Side-chain replacements in a nanobody modelled against a DUF4258 protein

The target was a DUF4258 domain-containing protein from Pseudomonadota, possibly a single domain of it: MIRYDTHAEFQIVRRGIPLAWVEETLASPDETEVKDSKRSFLKCYTERGKMLRVVVRESDPRYVITAYFDRRKPCA

The starting binder was a nanobody (VHH) of 119 residues: QVQLVESGGGLVQPGGSLRLSCAASGFSFKRAFMYWVRQAPGKGPEWLSHMIGAGGYTKYTDSVKGRFTISRDNAKNTLYLQMNSLKPDDTAVYYCVAAPFTSPGGEYWGQGTQVTVSS

Predicted structure:
Amino acid sequence: MIRYDTHAEFQIVRRGIPLAWVEETLASPDETEVKDSKRSFLKCYTERGKMLRVVVRESDPRYVITAYFDRRKPCA
Amino acid sequence: QVQLVESGGGLVQPGGSLRLSCAASGFSFKRAFMYWVRQAPGKGPEWLSHMIGAGGYTKYTDSVKGRFTISRDNAKNTLYLQMNSLKPDDTAVYYCVAAPFTSPGGEYWGQGTQVTVSS
Repeated sequence: MIRYDTHAEFQIVRRGIPLAWVEETLASPDETEVKDSKRSFLKCYTERGKMLRVVVRESDPRYVITAYFDRRKPCA
Repeated sequence: QVQLVESGGGLVQPGGSLRLSCAASGFSFKRAFMYWVRQAPGKGPEWLSHMIGAGGYTKYTDSVKGRFTISRDNAKNTLYLQMNSLKPDDTAVYYCVAAPFTSPGGEYWGQGTQVTVSS
């Protein structure tokens, strides 16, 4: 079961990000990164023209820390 | 109903190899956190490796890194563990564990397969 860190689910929904897109990004990412003991999964969403970044704990990937559209990573 | 069935265990000499299989059903295989866990006699469970989604990320504990390889075949809904350079310390029951993304039950365990590494 996907779990969300404190307030993360609320903030993701408030940003207008469907939780289904968080799940799709974890299931079939276009790109992944590791930085500062966190893992990111990235997927292009044409509807928004941007990469969705889903950040999880490196120690336990079931926990979503945050998700947002990353302006630094345009869809190619 | 979630089912996980491990196979491929057995008796092997030190330095040998085995490939474990885990046939999965009852959930979306790509939409799950998948794990291999082993339990040796008198010890707590050791979480060896995991794989997420379509296989975009894998992680291993230090005790098996470089010797064991997790993989999956999404067409067959099957998770694998290739175990090379086996040592007596690898003797354990090996479990396949699934944590589907949306399942309220959390994680599901197979019945396990015995691996014995002995001269």

The site comprised the target's N-terminus (Met1 to Arg3), a helix and adjoining loop (Glu23 to Pro29), strand residues Asp30 to Thr32, Arg39 and Phe41, and a loop running from Glu58 to Arg62. Numbering is sequential along each chain, with no antibody scheme, and residues belong to the binder unless assigned to the target. All structures and binding outcomes were computed, and none came from experiment. Each mutant was built on and compared with the parent, the best design up to that point.

F33L+G53V+Y57N sharply decreased predicted affinity, and no reliable pose was obtained. In the parent, Phe33 of CDR1 lay against target Ile2, Pro61 and Arg62, while Tyr57 of CDR2 covered target Arg39 and Phe41 and hydrogen-bonded to target Glu58. Losing both rings probably reduced burial, and valine may have crowded target Leu26 and Ala27, which Gly53 grazed.

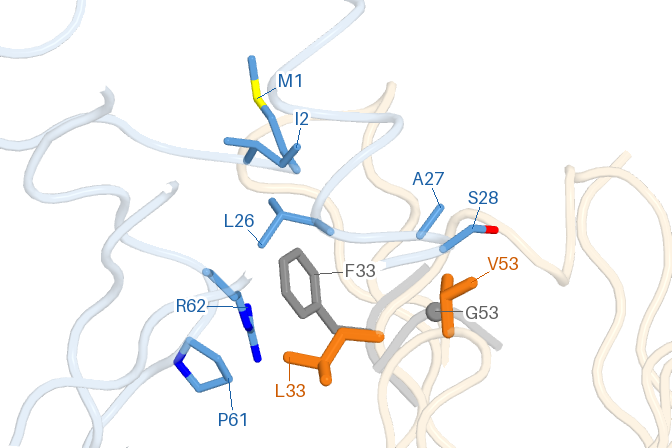
F33L and G53V overlaid on the parent's pose near target Ile2, Leu26, Ala27, Pro61 and Arg62, with old side chains gray, new ones orange and target residues blue. Dashes in these pictures mark polar contacts in a single prediction; the text follows the consensus of the predictions, so the two can differ.

F29I+A99G was predicted to impair binding severely and could not be placed with confidence. Phe29 had made no consistent target contact, and Ala99 of CDR3 only brushed target Met1 and Arg62, so the contacts did not explain the loss.

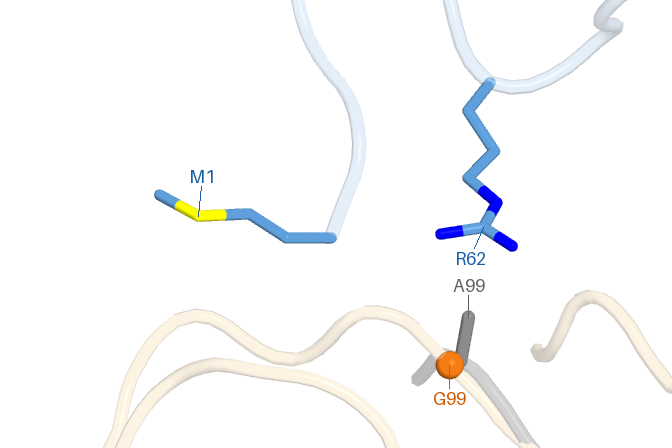
A99G overlaid on the parent's pose beside target Met1 and Arg62.

F29L+A99S+P104T also caused a large drop in predicted affinity and left the pose uncertain. The only additional position, Pro104, had been in marginal contact with target Met1. A change in loop conformation was possible, but no cause was evident.

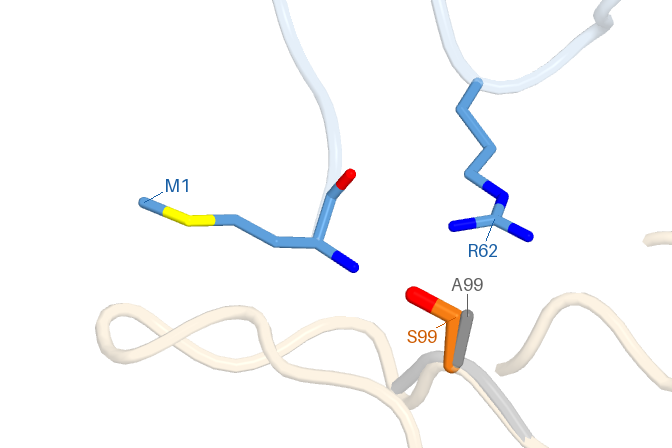
A99S overlaid on the parent's pose beside target Met1 and Arg62.

With F33W+G53V, predicted affinity fell steeply and no dependable complex emerged. Both replacements added bulk, one against target Ile2, Pro61 and Arg62 and the other beside target Leu26 and Ala27. Since G53V had also accompanied the smaller Leu33, a need for glycine at 53 could account for both results.

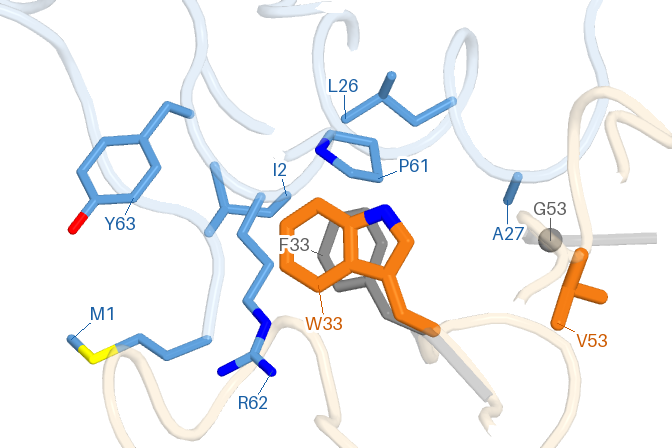
F33W and G53V overlaid on the parent's pose near target Ile2, Leu26, Ala27, Pro61 and Arg62.

I52L+P100T was predicted to weaken binding greatly, with no trustworthy pose. Ile52 had rested on target Pro61, and the Pro100 backbone had hydrogen-bonded to that of target Met1. Leucine branches farther from the backbone than isoleucine and may have fitted less well, although the two replacements could not be separated.

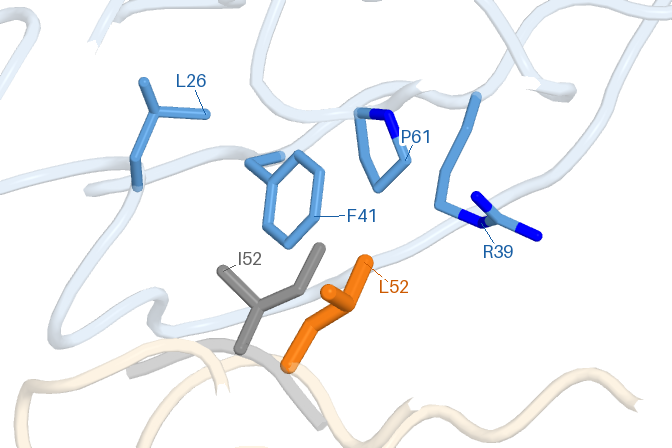
I52L with target Leu26, Arg39, Phe41 and Pro61.

G56F+A99E increased predicted affinity and became the parent. Gly56 had scarcely reached target Thr32, whereas Phe56 spread across target Pro29, Asp30, Glu31, Thr32 and Phe41. Glu99 turned marginal contacts into salt bridges with target Arg3 and Arg62 and a hydrogen bond to the target's Met1 backbone. Ile52 also gained contact with target Leu26. Added burial and charge pairing apparently outweighed the loss of Glu107's salt bridge to target Arg62 and of hydrogen bonds from Ala54 and Lys59 to target Ala27 and Glu58, respectively.

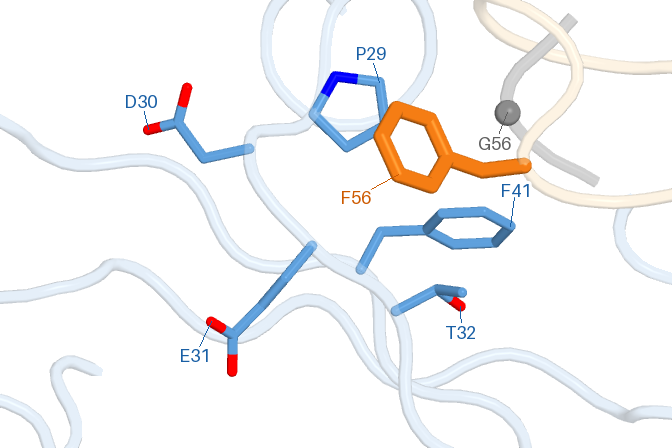
G56F with target Pro29, Asp30, Glu31, Thr32 and Phe41.

R31Y+S103R+P104S strongly decreased predicted affinity, leaving no convincing pose. Tyrosine could not keep Arg31's salt bridge with target Glu23, while Ser103 had only grazed target Met1 and Pro104 had no stable contact. The result did not establish that the bridge was needed.

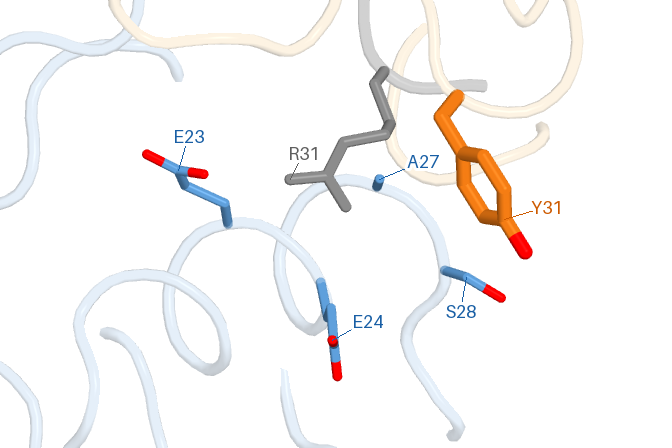
R31Y with target Glu23, Glu24, Ala27 and Ser28.

F33M+Y57F was predicted to impair binding heavily, and its placement was unreliable. Methionine removed the flat ring against target Ile2, Pro61 and Arg62. Phenylalanine kept a ring for target Arg39, Phe41 and Pro61 but lacked the hydroxyl that probably made Tyr57's hydrogen bond to the target's Glu58 backbone.

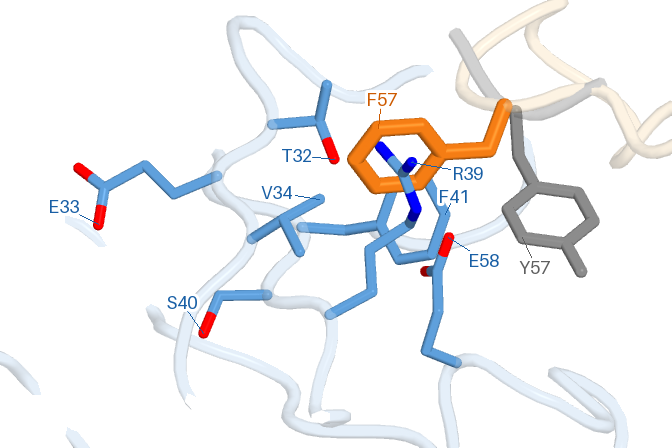
Y57F overlaid on the parent's pose near target Arg39, Phe41 and Glu58.

For R31Y+P100Q+S103R, predicted affinity was much lower and the complex was poorly defined. The salt bridge from Arg31 to target Glu23 was again removed, while Pro100 and Ser103 had lain at the edge of target Met1. These few contacts did not identify a cause.

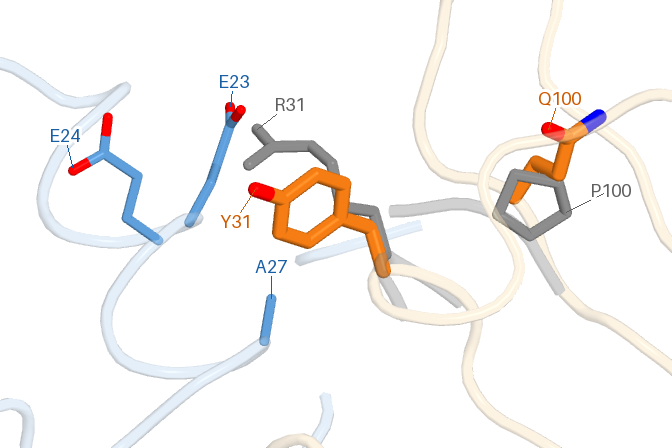
R31Y and P100Q overlaid on the parent's pose, with target Glu23, Glu24 and Ala27.

Y57D+T102K decreased predicted affinity and gave no reliable pose. Aspartate removed the ring covering target Arg39, Phe41 and Pro61 and introduced a negative charge near target Glu58, either of which could have been costly. Thr102 had only lightly contacted target Met1 and Glu23.

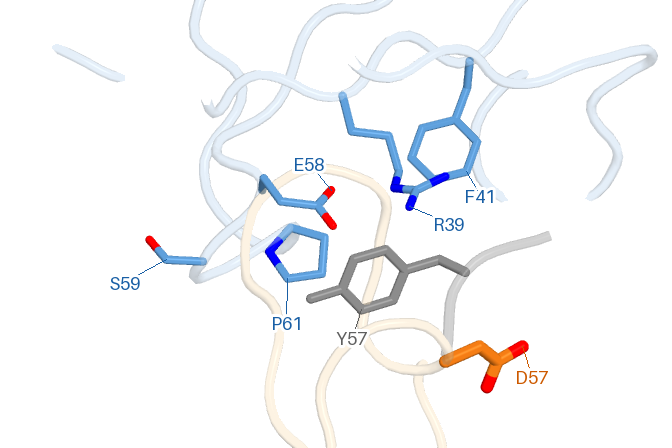
Y57D overlaid on the parent's pose near target Arg39, Phe41, Glu58 and Pro61.

F33Y+Y57H produced a large decrease in predicted affinity, without a confident placement, although both positions stayed aromatic. Tyr33 brought a hydroxyl toward target Ile2, Pro61 and Arg62, and the shorter His57 may have been unable to reach the target's Glu58 backbone. Aromatic character alone appeared insufficient at one or both positions.

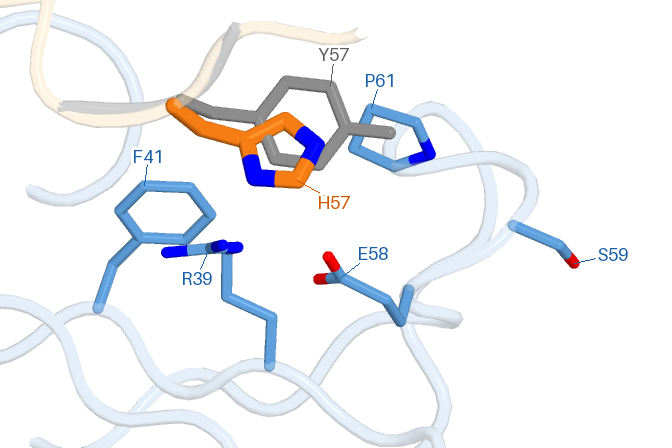
Y57H overlaid on the parent's pose near target Arg39, Phe41, Glu58 and Pro61.

F33Q+G53V+E99V+F101E was predicted to be far weaker in binding and yielded no credible complex. Phe101 had sat among target Ile2, Glu23, Leu26 and Ala27, a largely nonpolar patch likely to disfavor glutamate. The mutant also gave up the Phe33 ring, Gly53 and the salt bridges from Glu99 to target Arg3 and Arg62, leaving several possible causes.

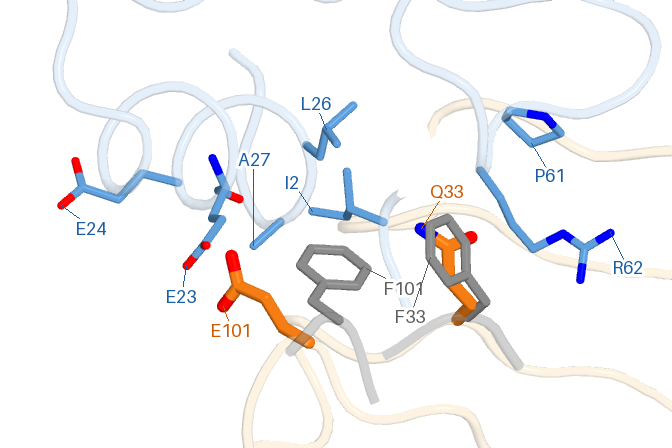
F101E and F33Q overlaid on the parent's pose near target Ile2, Glu23, Leu26, Ala27, Pro61 and Arg62.

Y57S+F101Y lowered predicted affinity substantially, and the pose became uncertain. Serine was too small to cover target Arg39, Phe41 and Pro61 as Tyr57 had. The added hydroxyl at 101 may also have been hard to accommodate near target Ile2 and Leu26.

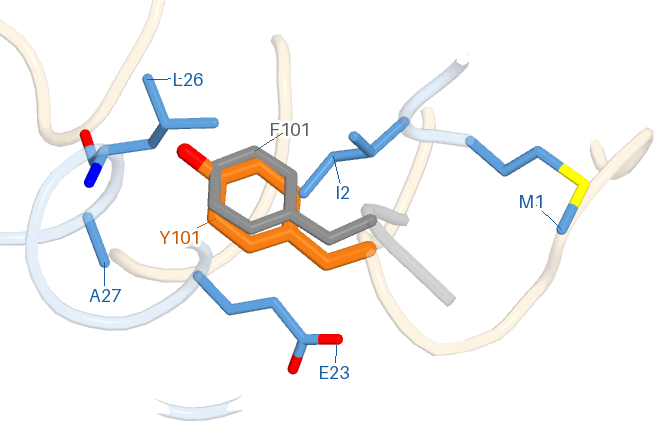
F101Y overlaid on the parent's pose near target Ile2, Glu23, Leu26 and Ala27.

F29I+S103R+P104S was predicted to improve binding and was carried forward. Ile29 stayed off the target, and Arg103 and Ser104 merely brushed target Met1. Arg31 lost its salt bridge to target Glu23, Phe56 lost contact with target Phe41, and Phe101 lost contact with target Glu23, so the contacts did not explain the gain. The same CDR3 pair had fared poorly with R31Y in place of F29I, suggesting that the accompanying CDR1 sequence mattered.

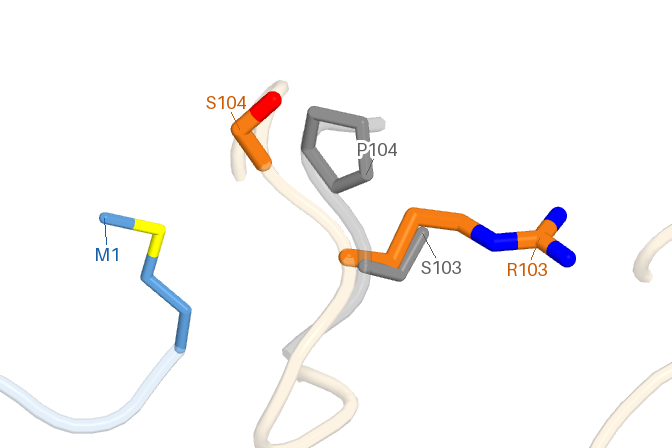
S103R and P104S beside target Met1.

Y57S+F101E sharply reduced predicted affinity, with no dependable pose. It removed the rings that had covered target Arg39, Phe41 and Pro61 on one side and target Ile2, Leu26 and Ala27 on the other. Neither polar substitute was likely to restore that burial, and Glu101 risked repulsion from target Glu23.

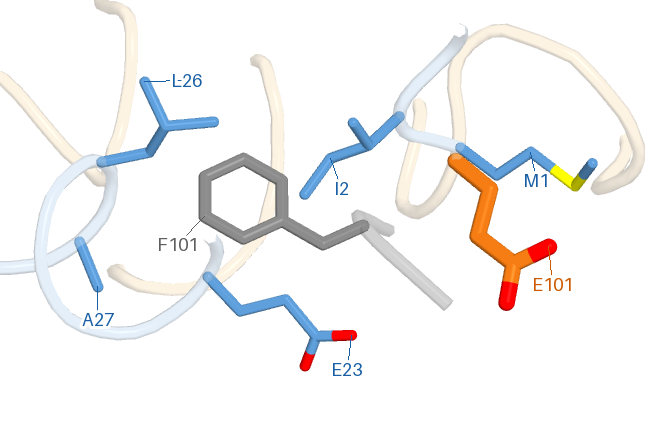
F101E overlaid on the parent's pose near target Ile2, Glu23, Leu26 and Ala27.

K30W+P100V+F101M+R103L was predicted to impair binding greatly and could not be positioned reliably. Methionine was nonpolar but may have lacked the shape with which Phe101 fitted target Ile2, Leu26 and Ala27. Branched valine could also have disturbed the backbone hydrogen bond from position 100 to target Met1. Lys30 and Arg103 had been peripheral.

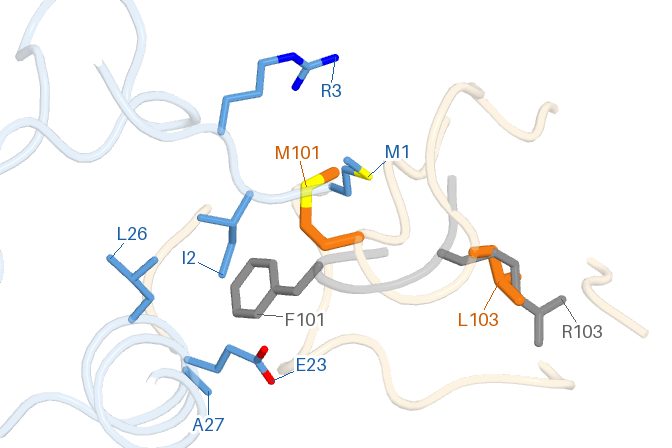
F101M and R103L overlaid on the parent's pose near target Met1, Ile2, Arg3, Leu26 and Ala27.

Predicted affinity dropped steeply for F33R+Y35F+F56L+S104K, whose pose was unresolved. Arg33 introduced a positive charge where phenylalanine had met target Arg62, and Leu56 offered less surface to target Pro29 through Thr32. Tyr35 and Ser104 had only skimmed target Arg62 and Met1, respectively, making the lost rings the likelier explanation.

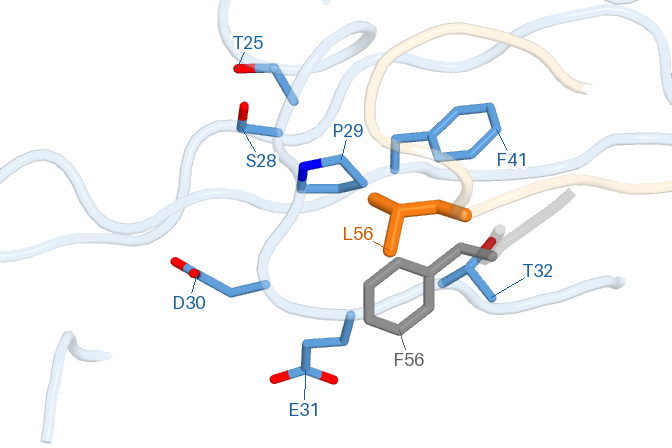
F56L overlaid on the parent's pose near target Pro29, Asp30, Glu31, Thr32 and Phe41.

R31Y+Y35W+A54G+P100Q greatly increased predicted affinity and became the parent. Tyr31 settled against target Ala27 and Trp35 against target Arg62, where their predecessors had made only slight contact. Gly54 remained marginal, and Gln100 kept the backbone hydrogen bond to target Met1. Lys30 gained a hydrogen bond to target Ser28, and Phe101 regained target Glu23. The larger rings plausibly improved the fit, but R31Y and P100Q had both appeared in much poorer mutants, so any benefit from them seemed to depend on the surrounding sequence.

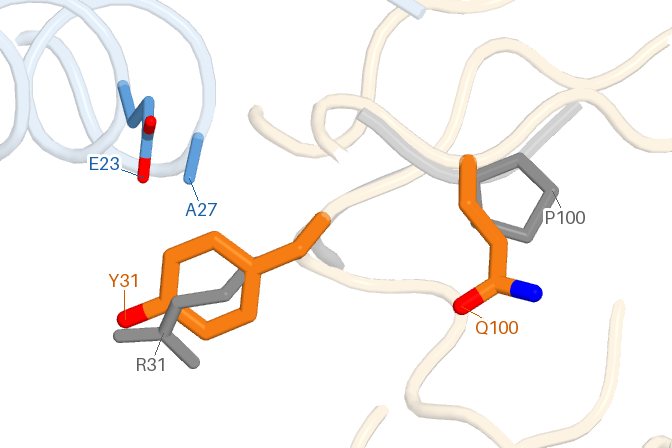
R31Y and P100Q, with target Glu23 and Ala27.

I52V+K59H+R103K was predicted to improve binding and was retained. Val52 kept contact with target Pro61 but no longer reached target Phe41, and Lys103 grazed target Met1 as arginine had. Lys59 had formed a salt bridge with target Glu58 while lying close to the like charge of target Arg39, whereas His59 made no lasting contact. Relief of that repulsion may have outweighed the lost bridge.

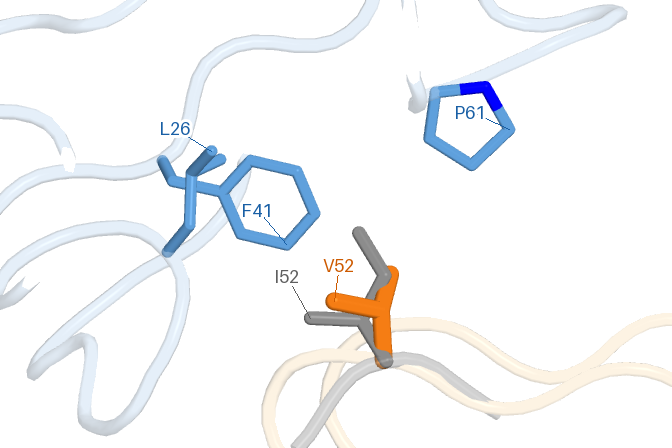
I52V with target Leu26, Phe41 and Pro61.

This mutant was the best overall, with a confidently modelled interface and much higher predicted affinity than the starting nanobody. It carried F29I+R31Y+Y35W+I52V+A54G+G56F+K59H+A99E+P100Q+S103K+P104S, giving the sequence: QVQLVESGGGLVQPGGSLRLSCAASGFSIKYAFMWWVRQAPGKGPEWLSHMVGGGFYTHYTDSVKGRFTISRDNAKNTLYLQMNSLKPDDTAVYYCVAEQFTKSGGEYWGQGTQVTVSS

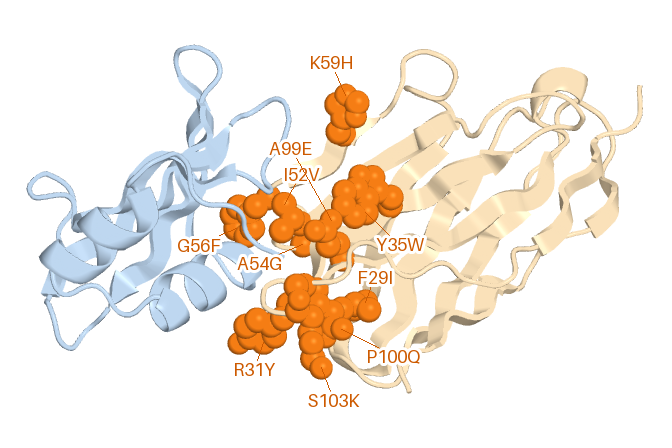
The whole final complex, with the target pale blue, the binder pale orange and side chains that differ from the start shown as orange spheres.

Because no replacement was tested alone, preferences at individual positions remained inferences. The predictions favored an aromatic interface: Phe33 against target Ile2 and Arg62, Tyr57 over target Arg39, Phe41 and Pro61 with a hydrogen bond to the target's Glu58 backbone, and Phe101 among target Ile2, Glu23, Leu26 and Ala27. Predicted gains accompanied further rings, with Phe56 over target Pro29 to Thr32, Trp35 on target Arg62 and, in a suitable background, Tyr31 on target Ala27. The models also favored an acidic residue at 99 for target Arg3 and Arg62, backbone pairing of positions 100 and 101 with the target's N-terminus, a branched nonpolar residue such as valine at 52 on target Pro61, and glycine at 53, whose backbone bonded to target Leu26. They argued against replacing Phe33, Tyr57 or Phe101, even conservatively, against valine at 53, and more tentatively against a positive charge at 59 beside target Arg39.